# A nanobody against an Asp23 family protein from Micrococcus terreus

An arginine is the most distinctive residue of this site: a long, charged side chain on a helix otherwise rich in alanine, leucine and valine. A second helix and a short loop lie nearby. The target is an Asp23 family protein from Micrococcus terreus, and the binder is a nanobody.

Target sequence: MTVTVDTPPLTSVDISSAWTTRMGRLARSASRAALVLPGVDAAEVQITGSPSAPVLHVDCAVRGADALDRVTERVTLSIVHSLEELIGVGFAERHITVRHVQLAC

Starting nanobody: EVQLVESGGGLVQPGGSLRLSCAASGRTFDDSSMGWYRQAPGKGRELVAGIHLLFGVTGYADSVKGRFTISRDNAKNTLYLQMNSLRPEDTAVYYCAFGEEITSSGDPLENAYWGQGTLVTVSS

Here is the predicted structure of the unmutated complex.
Amino acid sequence: MTVTVDTPPLTSVDISSAWTTRMGRLARSASRAALVLPGVDAAEVQITGSPSAPVLHVDCAVRGADALDRVTERVTLSIVHSLEELIGVGFAERHITVRHVQLAC
Amino acid sequence: EVQLVESGGGLVQPGGSLRLSCAASGRTFDDSSMGWYRQAPGKGRELVAGIHLLFGVTGYADSVKGRFTISRDNAKNTLYLQMNSLRPEDTAVYYCAFGEEITSSGDPLENAYWGQGTLVTVSS
Repeated sequence: MTVTVDTPPLTSVDISSAWTTRMGRLARSASRAALVLPGVDAAEVQITGSPSAPVLHVDCAVRGADALDRVTERVTLSIVHSLEELIGVGFAERHITVRHVQLAC
Repeated sequence: EVQLVESGGGLVQPGGSLRLSCAASGRTFDDSSMGWYRQAPGKGRELVAGIHLLFGVTGYADSVKGRFTISRDNAKNTLYLQMNSLRPEDTAVYYCAFGEEITSSGDPLENAYWGQGTLVTVSS
């Protein structure tokens, strides 16, 4: 009938798990933001590494080879910058791939 | 639920300007997107401009880049589209949209909310 929920006791383990969960949410939101960019058909973002040395992976599929440089620039100037502000730490590594794909019809 | 009410459409001469407004009310999510779509008679809907609410990333259709500017007033919960240097081919019903994905493909958005539309006519 009555349910009591206790706070977890281990903060260092909780911080690591909470960090991973938060990075997952941010990465999903960043992939959706990339879809706003003209020419982007698909985007996948992952944040790995550690809280003090995060590693960014971005893979965008674009229509038209002429969009390659434009999308790479916008991802770097907008999405990467915003992610670093939100997490409070610069990425130790950035792996950004923008690929041209041809889609049927 | 989210409700969207567009305003600001009308008749304007080529080279003129209009500012569309989209007042949003109800519950919204930080990681959602908003955008302006348009539909000319006999054509499909196309994305004109989009903005991601968390990241602030904007995107514009090539046909309007440099002439149209999307912006948001957080205090008024209102999305704007400033349309400058209007051309007859900009004539369309303009729709405000809110949803998890706003894409450049112009495909229908799952679970997107749409306004009623506001007509923009550019004619001499």

All structures here, and every call on whether an edit strengthens, weakens or maintains binding, come from computation rather than measurement. Numbering is sequential along each chain, with no antibody scheme. Each variant edits the parent, meaning the best nanobody so far.

At the start, CDR2 lies across the target's helices, Asp31 of CDR1 hydrogen bonds to target Ser29, and CDR3 touches target Arg32 and Leu35.

## CDR3 along the helix and loop

The first variant changes Glu100 to Trp and Ser104 to Tyr in CDR3, and is predicted to bind more tightly. Glu100 only grazes target Arg32, whereas Trp packs against it, as aromatic rings often do with arginine. Tyr104 turns serine's glancing contacts into packing on target Val36 and Pro38, although binder Val57 loses touch with target Ala33 and Ile79. Either ring could account for the gain, and both enter the parent.

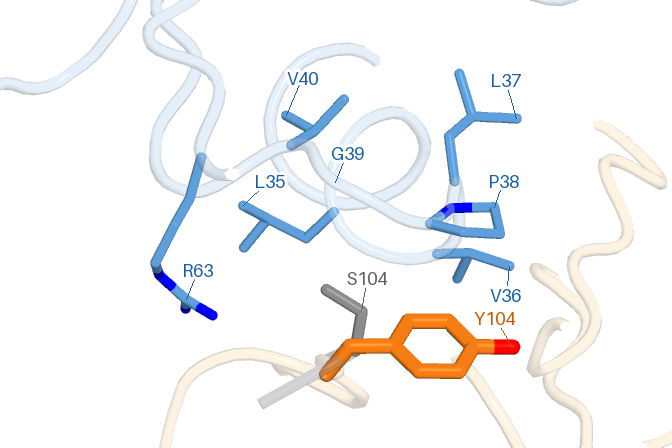
Ser104 to Tyr beside target Leu35 through Val40 and Arg63, with the old side chain gray, the new one orange and target residues blue. Throughout, dashed lines are the polar contacts of just the one model drawn; the text follows the consensus of the predictions, so the two can differ.

With Thr103 to Ile, also in CDR3, predicted affinity is lower. Threonine has no consistent partner in this parent, while isoleucine packs on target Leu35. An added hydrophobic contact does not explain the loss. Thr103 stays.

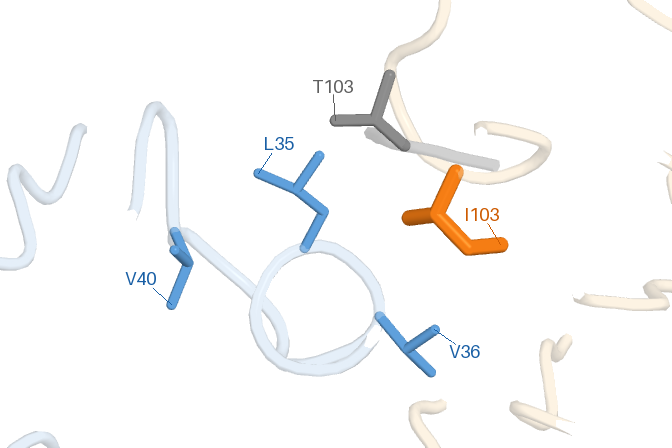
Thr103 to Ile near target Leu35, Val36 and Val40.

## CDR2 across the helices

Phe55 to Leu, in CDR2, comes out ahead in the prediction. Both side chains pack on target Ser29, Ala30, Ala33, Ser82, Leu83 and Leu86, but leucine adds a backbone hydrogen bond with Ser82. Binder Val57 also regains target Ala33 and Ile79, and binder Asp31 forms a salt bridge with target Arg32. The smaller side chain probably lets the loop settle better between the helices. Leu55 is carried forward.

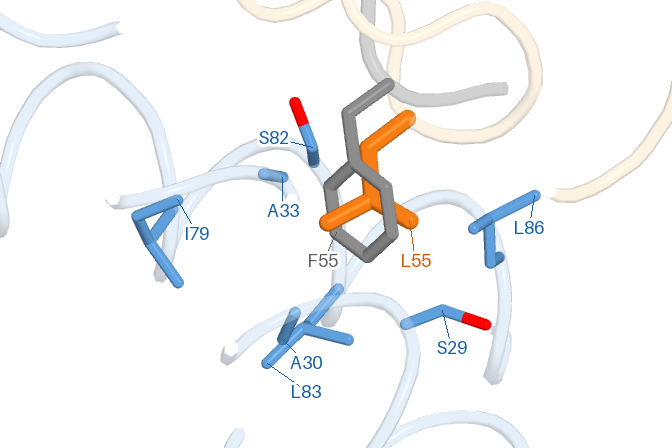
Phe55 to Leu among target Ser29, Ala30, Ala33, Ile79, Ser82, Leu83 and Leu86.

Further along CDR2, Thr58 to Leu leaves predicted affinity about the same. Either residue merely brushes target Val36 and Leu37, so the extra hydrophobic surface seems to go unused. The parent keeps threonine.

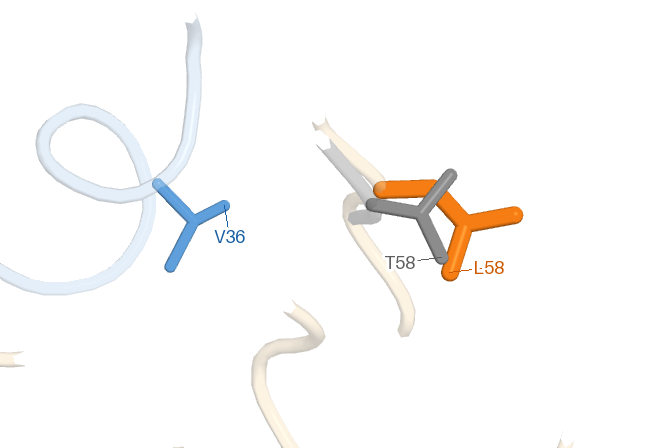
Thr58 to Leu near target Val36.

Gly50 to Ala with Leu55 to Ile, both in CDR2, also comes out level in the prediction. The new methyl at 50 packs on target Val36, which glycine hardly reaches. Ile55 holds target Ser29, Ala30 and Ala33 but lets go of Ser82, Leu83 and Leu86. Binder His52 also loses target Ser29, and binder Val57 loses target Ala33. Gains and losses may cancel, and neither edit is kept.

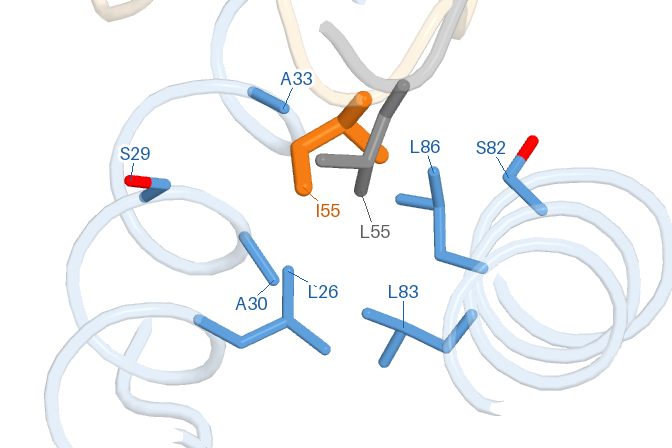
Leu55 to Ile with target Leu26, Ser29, Ala30, Ala33, Ser82, Leu83 and Leu86.

## CDR1 and the length of CDR2

Asp31 to Gln in CDR1, paired with Val57 to Tyr in CDR2, is strongly disfavored by the calculation. No reliable complex emerges, so only the parent's contacts offer clues. Asp31 bonds to target Ser29 and Arg32, and neutral glutamine cannot keep the salt bridge. Val57 nestles against target Ala33, Val36, Leu37, Ser78 and Ile79, where a ring may not fit. Both edits are dropped.

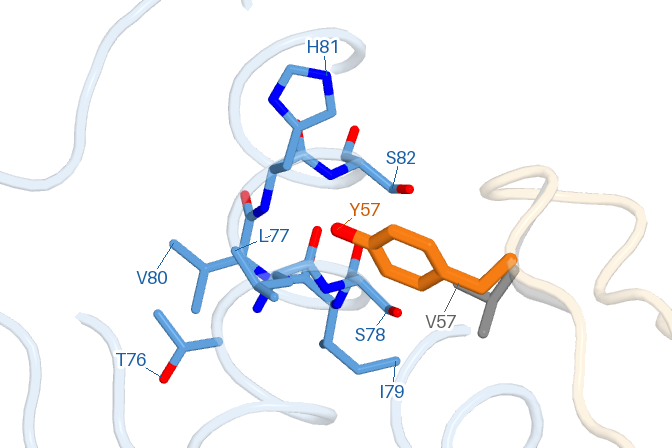
Val57 to Tyr, laid onto the parent's pose, beside target Thr76 through Ser82.

The variant with Asp31 to Tyr and, in CDR2, Gly59 to Asp is predicted to bind far more weakly. Its placement on the target is uncertain. Tyrosine removes the charge facing target Arg32, while aspartate adds one where glycine skims the nonpolar target residues Val36 and Pro38. Either could be costly, and the parent stands.

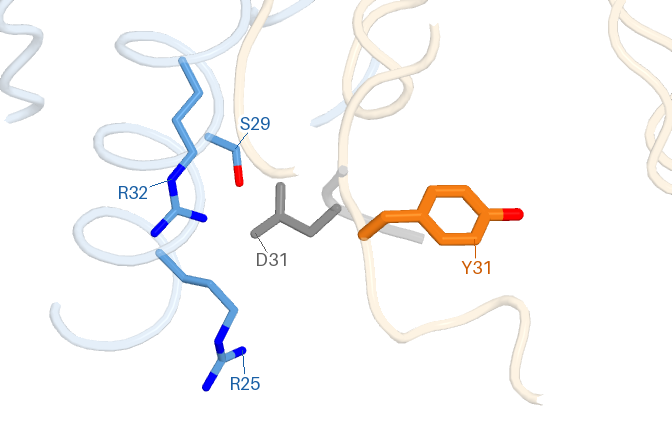
Asp31 to Tyr, laid onto the parent's pose, near target Arg25, Ser29 and Arg32.

Ile51 to Val with Leu55 to Pro, both in CDR2, comes out far behind in the prediction and is discarded. There is no dependable pose to inspect. Ile51 has only marginal contact with target Val36, whereas Leu55 spans both helices. Proline would shorten that reach and constrain the backbone, making it the likelier cause, though the pair cannot prove it.

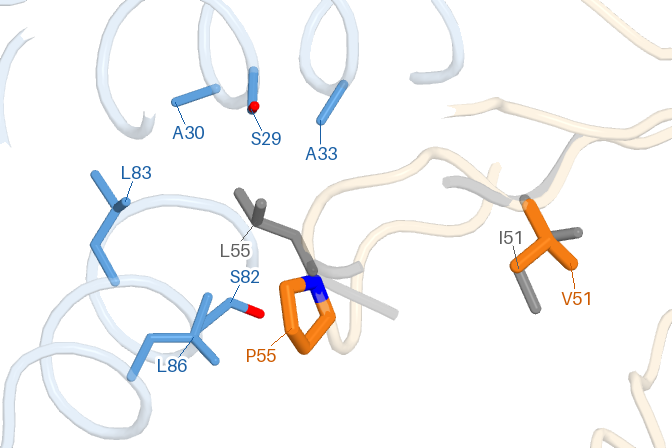
Leu55 to Pro and Ile51 to Val, laid onto the parent's pose, with target Ser29, Ala30, Ala33, Ser82, Leu83 and Leu86.

For Gly59 to Tyr alone, predicted affinity is much lower. Glycine sits just off target Val36 and Pro38, and with tyrosine the nanobody finds no convincing placement. The gap may be too narrow for a ring, or the backbone may need glycine's flexibility. Gly59 remains.

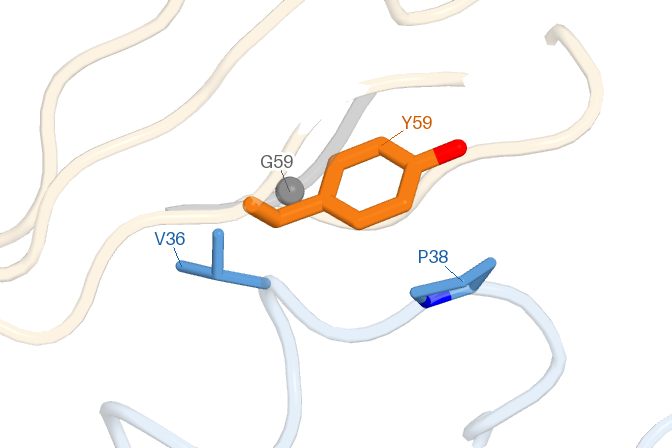
Gly59 to Tyr beside target Val36 and Pro38.

His52 to Trp, in CDR2, is heavily disfavored by the calculation. Histidine hydrogen bonds to the backbone of target Ser29 and packs on Ser29, Arg32 and Ala33. Tryptophan yields no trustworthy complex, plausibly because its double ring is too large so close to the helix. The parent keeps His52.

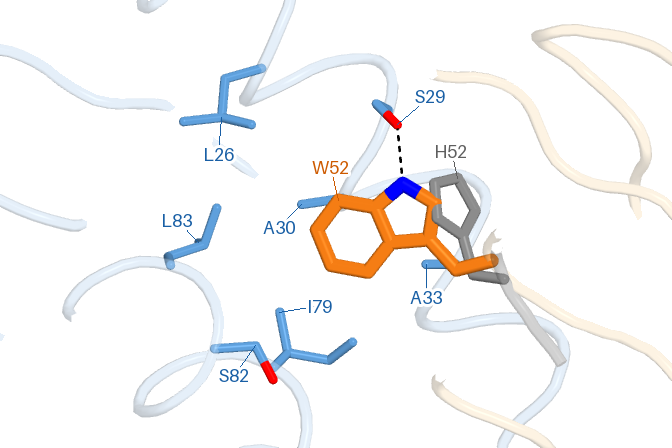
His52 to Trp with target Leu26, Ser29, Ala30, Ala33, Ile79, Ser82 and Leu83.

Combining Leu55 to Arg in CDR2 with Ile102 to Val in CDR3 gives much lower predicted affinity. The pose is again unresolved. Arginine would bring a charge into leucine's largely nonpolar seat by target Leu83 and Leu86, and valine trims a side chain that packs on target Val36. The charge looks the greater disturbance, but that is an inference. Neither edit is retained.

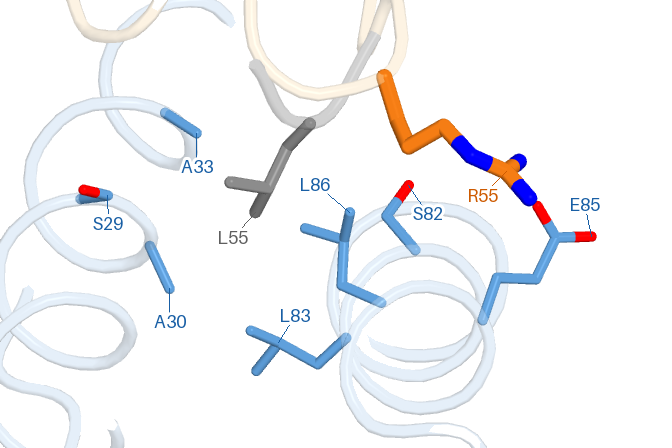
Leu55 to Arg, laid onto the parent's pose, near target Ser29, Ala30, Ala33, Ser82, Leu83, Glu85 and Leu86.

Gly59 to Leu is predicted to bind far more weakly, so glycine stays. Leucine would suit target Val36 and Pro38 chemically, yet no credible complex forms. Acidic, aromatic and aliphatic replacements have now all fared badly here, the last two unaccompanied, which suggests a limit of space or backbone shape.

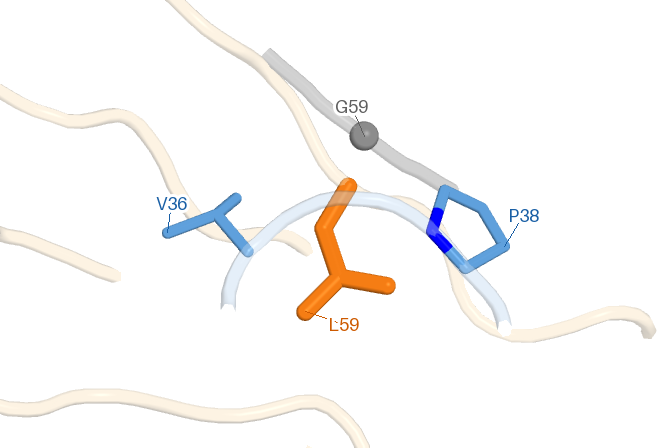
Gly59 to Leu beside target Val36 and Pro38.

## The CDR3 face and its CDR1 and CDR2 neighbors

Glu101 to Tyr with Asp107 to Arg, both in CDR3, is favored by the calculation. Glu101 scarcely reaches target Leu35, while tyrosine packs on both Leu35 and Arg32. Asp107 has no regular partner, but arginine forms a salt bridge with target Asp41 and hydrogen bonds to its backbone. Binder His52 gives up target Ser29 and Arg32, apparently an affordable loss. The credit cannot be divided between the edits, and this variant becomes the parent.

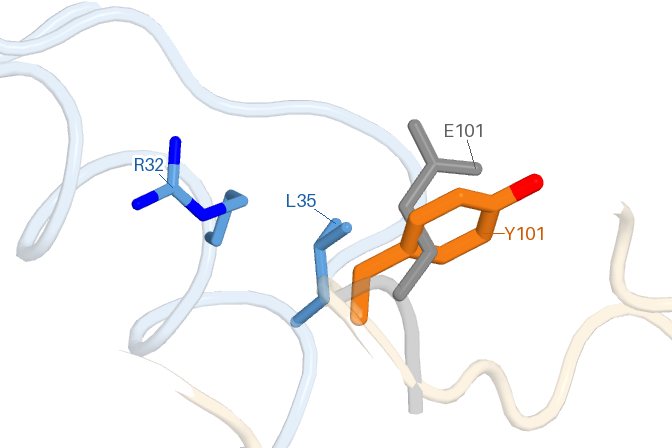
Glu101 to Tyr beside target Arg32 and Leu35.

Ile102 to Leu makes little difference to predicted affinity. Isoleucine packs on target Val36, whereas leucine only skims Leu35 and Val36, so that packing appears dispensable. Ile102 stays.

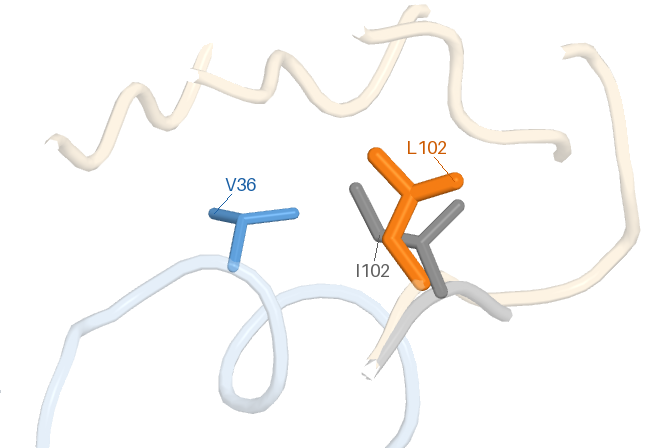
Ile102 to Leu near target Val36.

Asp31 to Gln with Val57 to Tyr, now on the updated parent, comes out far behind in the prediction. As before, no pose is reliable. The edits remove the salt bridge to target Arg32 and may crowd target Val36, Leu37, Ser78 and Ile79. The new CDR3 contacts do not rescue the pair, which is set aside.

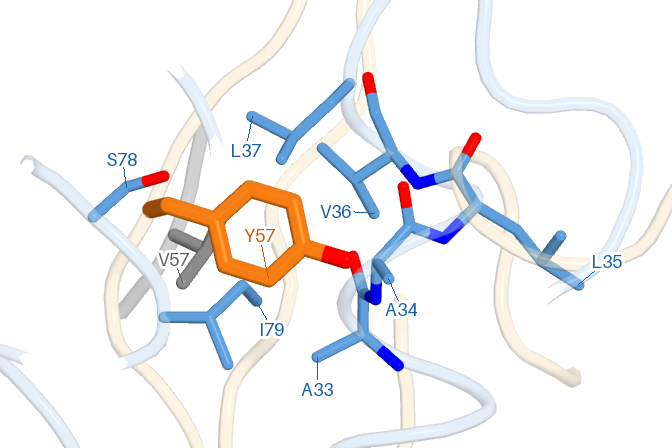
Val57 to Tyr, laid onto the parent's pose, with target Ala33 through Leu37, Ser78 and Ile79.

With Thr58 to Leu and Ile102 to Leu together, predicted affinity is essentially unchanged, as it is for each separately. Leu58 adds a faint touch on target Ser78, Leu102 trades packing on target Val36 for a brush with Leu35, and binder Val57 picks up target Ala33. The parent is unchanged.

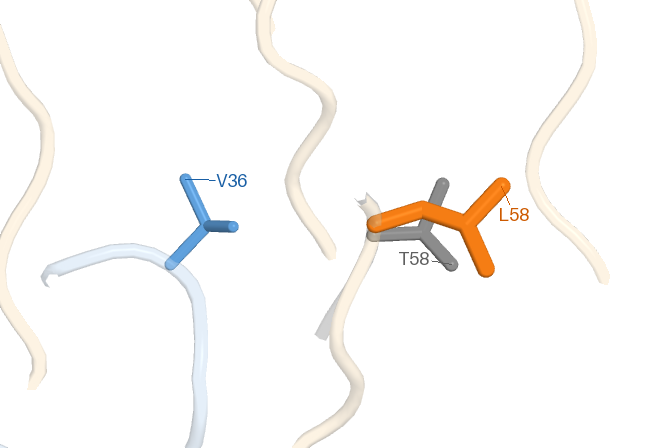
Thr58 to Leu near target Val36.

Leu55 to Ser with Tyr101 to Val is predicted to bind much more weakly. Serine abandons leucine's packing across the helices and its backbone hydrogen bond, just grazing target Ala33 and Ser82. Val101 keeps target Leu35 but loses Arg32. Binder His52 and Val57 gain contacts, evidently too little to compensate. Both edits shrink an interface side chain, so either may contribute, and neither is kept.

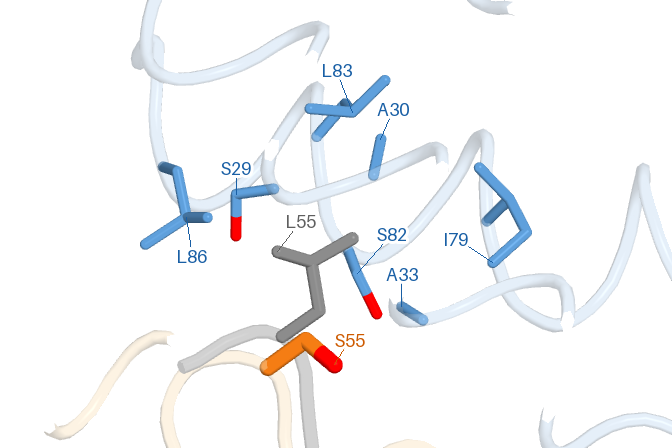
Leu55 to Ser among target Ser29, Ala30, Ala33, Ile79, Ser82, Leu83 and Leu86.

Thr58 to Leu with Ile102 to Pro is strongly disfavored by the calculation and is dropped. Leu58 makes the same light contacts as in the neutral Leu58 and Leu102 variant, which points to proline. Pro102 loses target Val36, but so does Leu102 there without penalty. More telling, binder Tyr104 loses its packing and hydrogen bond with target Val36, and binder Leu55 loses target Leu83. Proline probably reshapes CDR3 and shifts the wider interface.

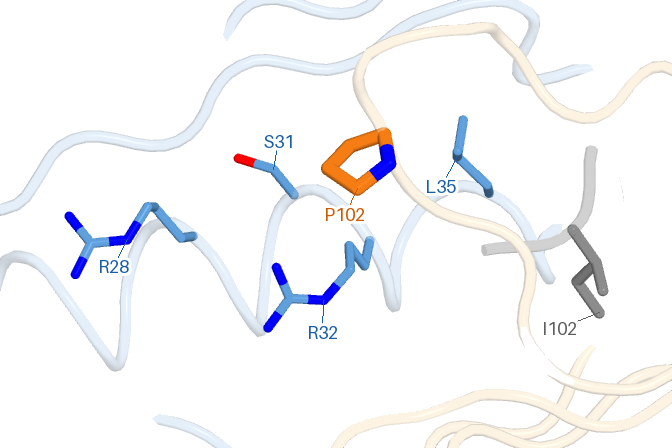
Ile102 to Pro, with the parent laid onto the new pose, near target Arg28, Ser31, Arg32 and Leu35.

## What this target wants from a binder

The best design carries Leu55, Trp100, Tyr101, Tyr104 and Arg107. It is predicted to bind far more tightly than the start, with a confidently modelled interface.

Final nanobody: EVQLVESGGGLVQPGGSLRLSCAASGRTFDDSSMGWYRQAPGKGRELVAGIHLLLGVTGYADSVKGRFTISRDNAKNTLYLQMNSLRPEDTAVYYCAFGWYITYSGRPLENAYWGQGTLVTVSS

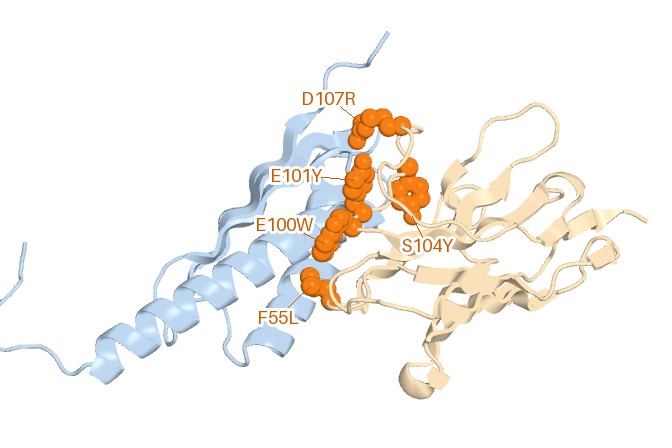
The final complex, with the target pale blue, the nanobody pale orange and side chains that differ from the start as orange spheres.

Between the target's helices, the predictions favor a medium aliphatic side chain at binder position 55, with leucine ahead of phenylalanine. Beside it, compact Val57 covers target Val36, Leu37, Ser78 and Ile79, and His52 rests on target Ala33.

Around target Arg32, the favored design offers the acid Asp31 and the rings of Trp100 and Tyr101. Binder Tyr104 covers target Val36 through Pro38, and binder Arg107 pairs with target Asp41. These CDR3 residues arrived in pairs, so their individual worth is unknown. Positions 58 and 102 accept leucine without predicted benefit.

The predictions argue against replacing Gly59, and against Trp52, Pro102 and Ile103. Variants with proline, arginine or serine at 55, tyrosine at 57, or no acid at 31 also fare badly, though always alongside another edit. Like charges remain close in the framework, with binder Asp62 near target Asp66 and binder Lys65 near target Arg70 and Arg74, but no variant tests whether they matter.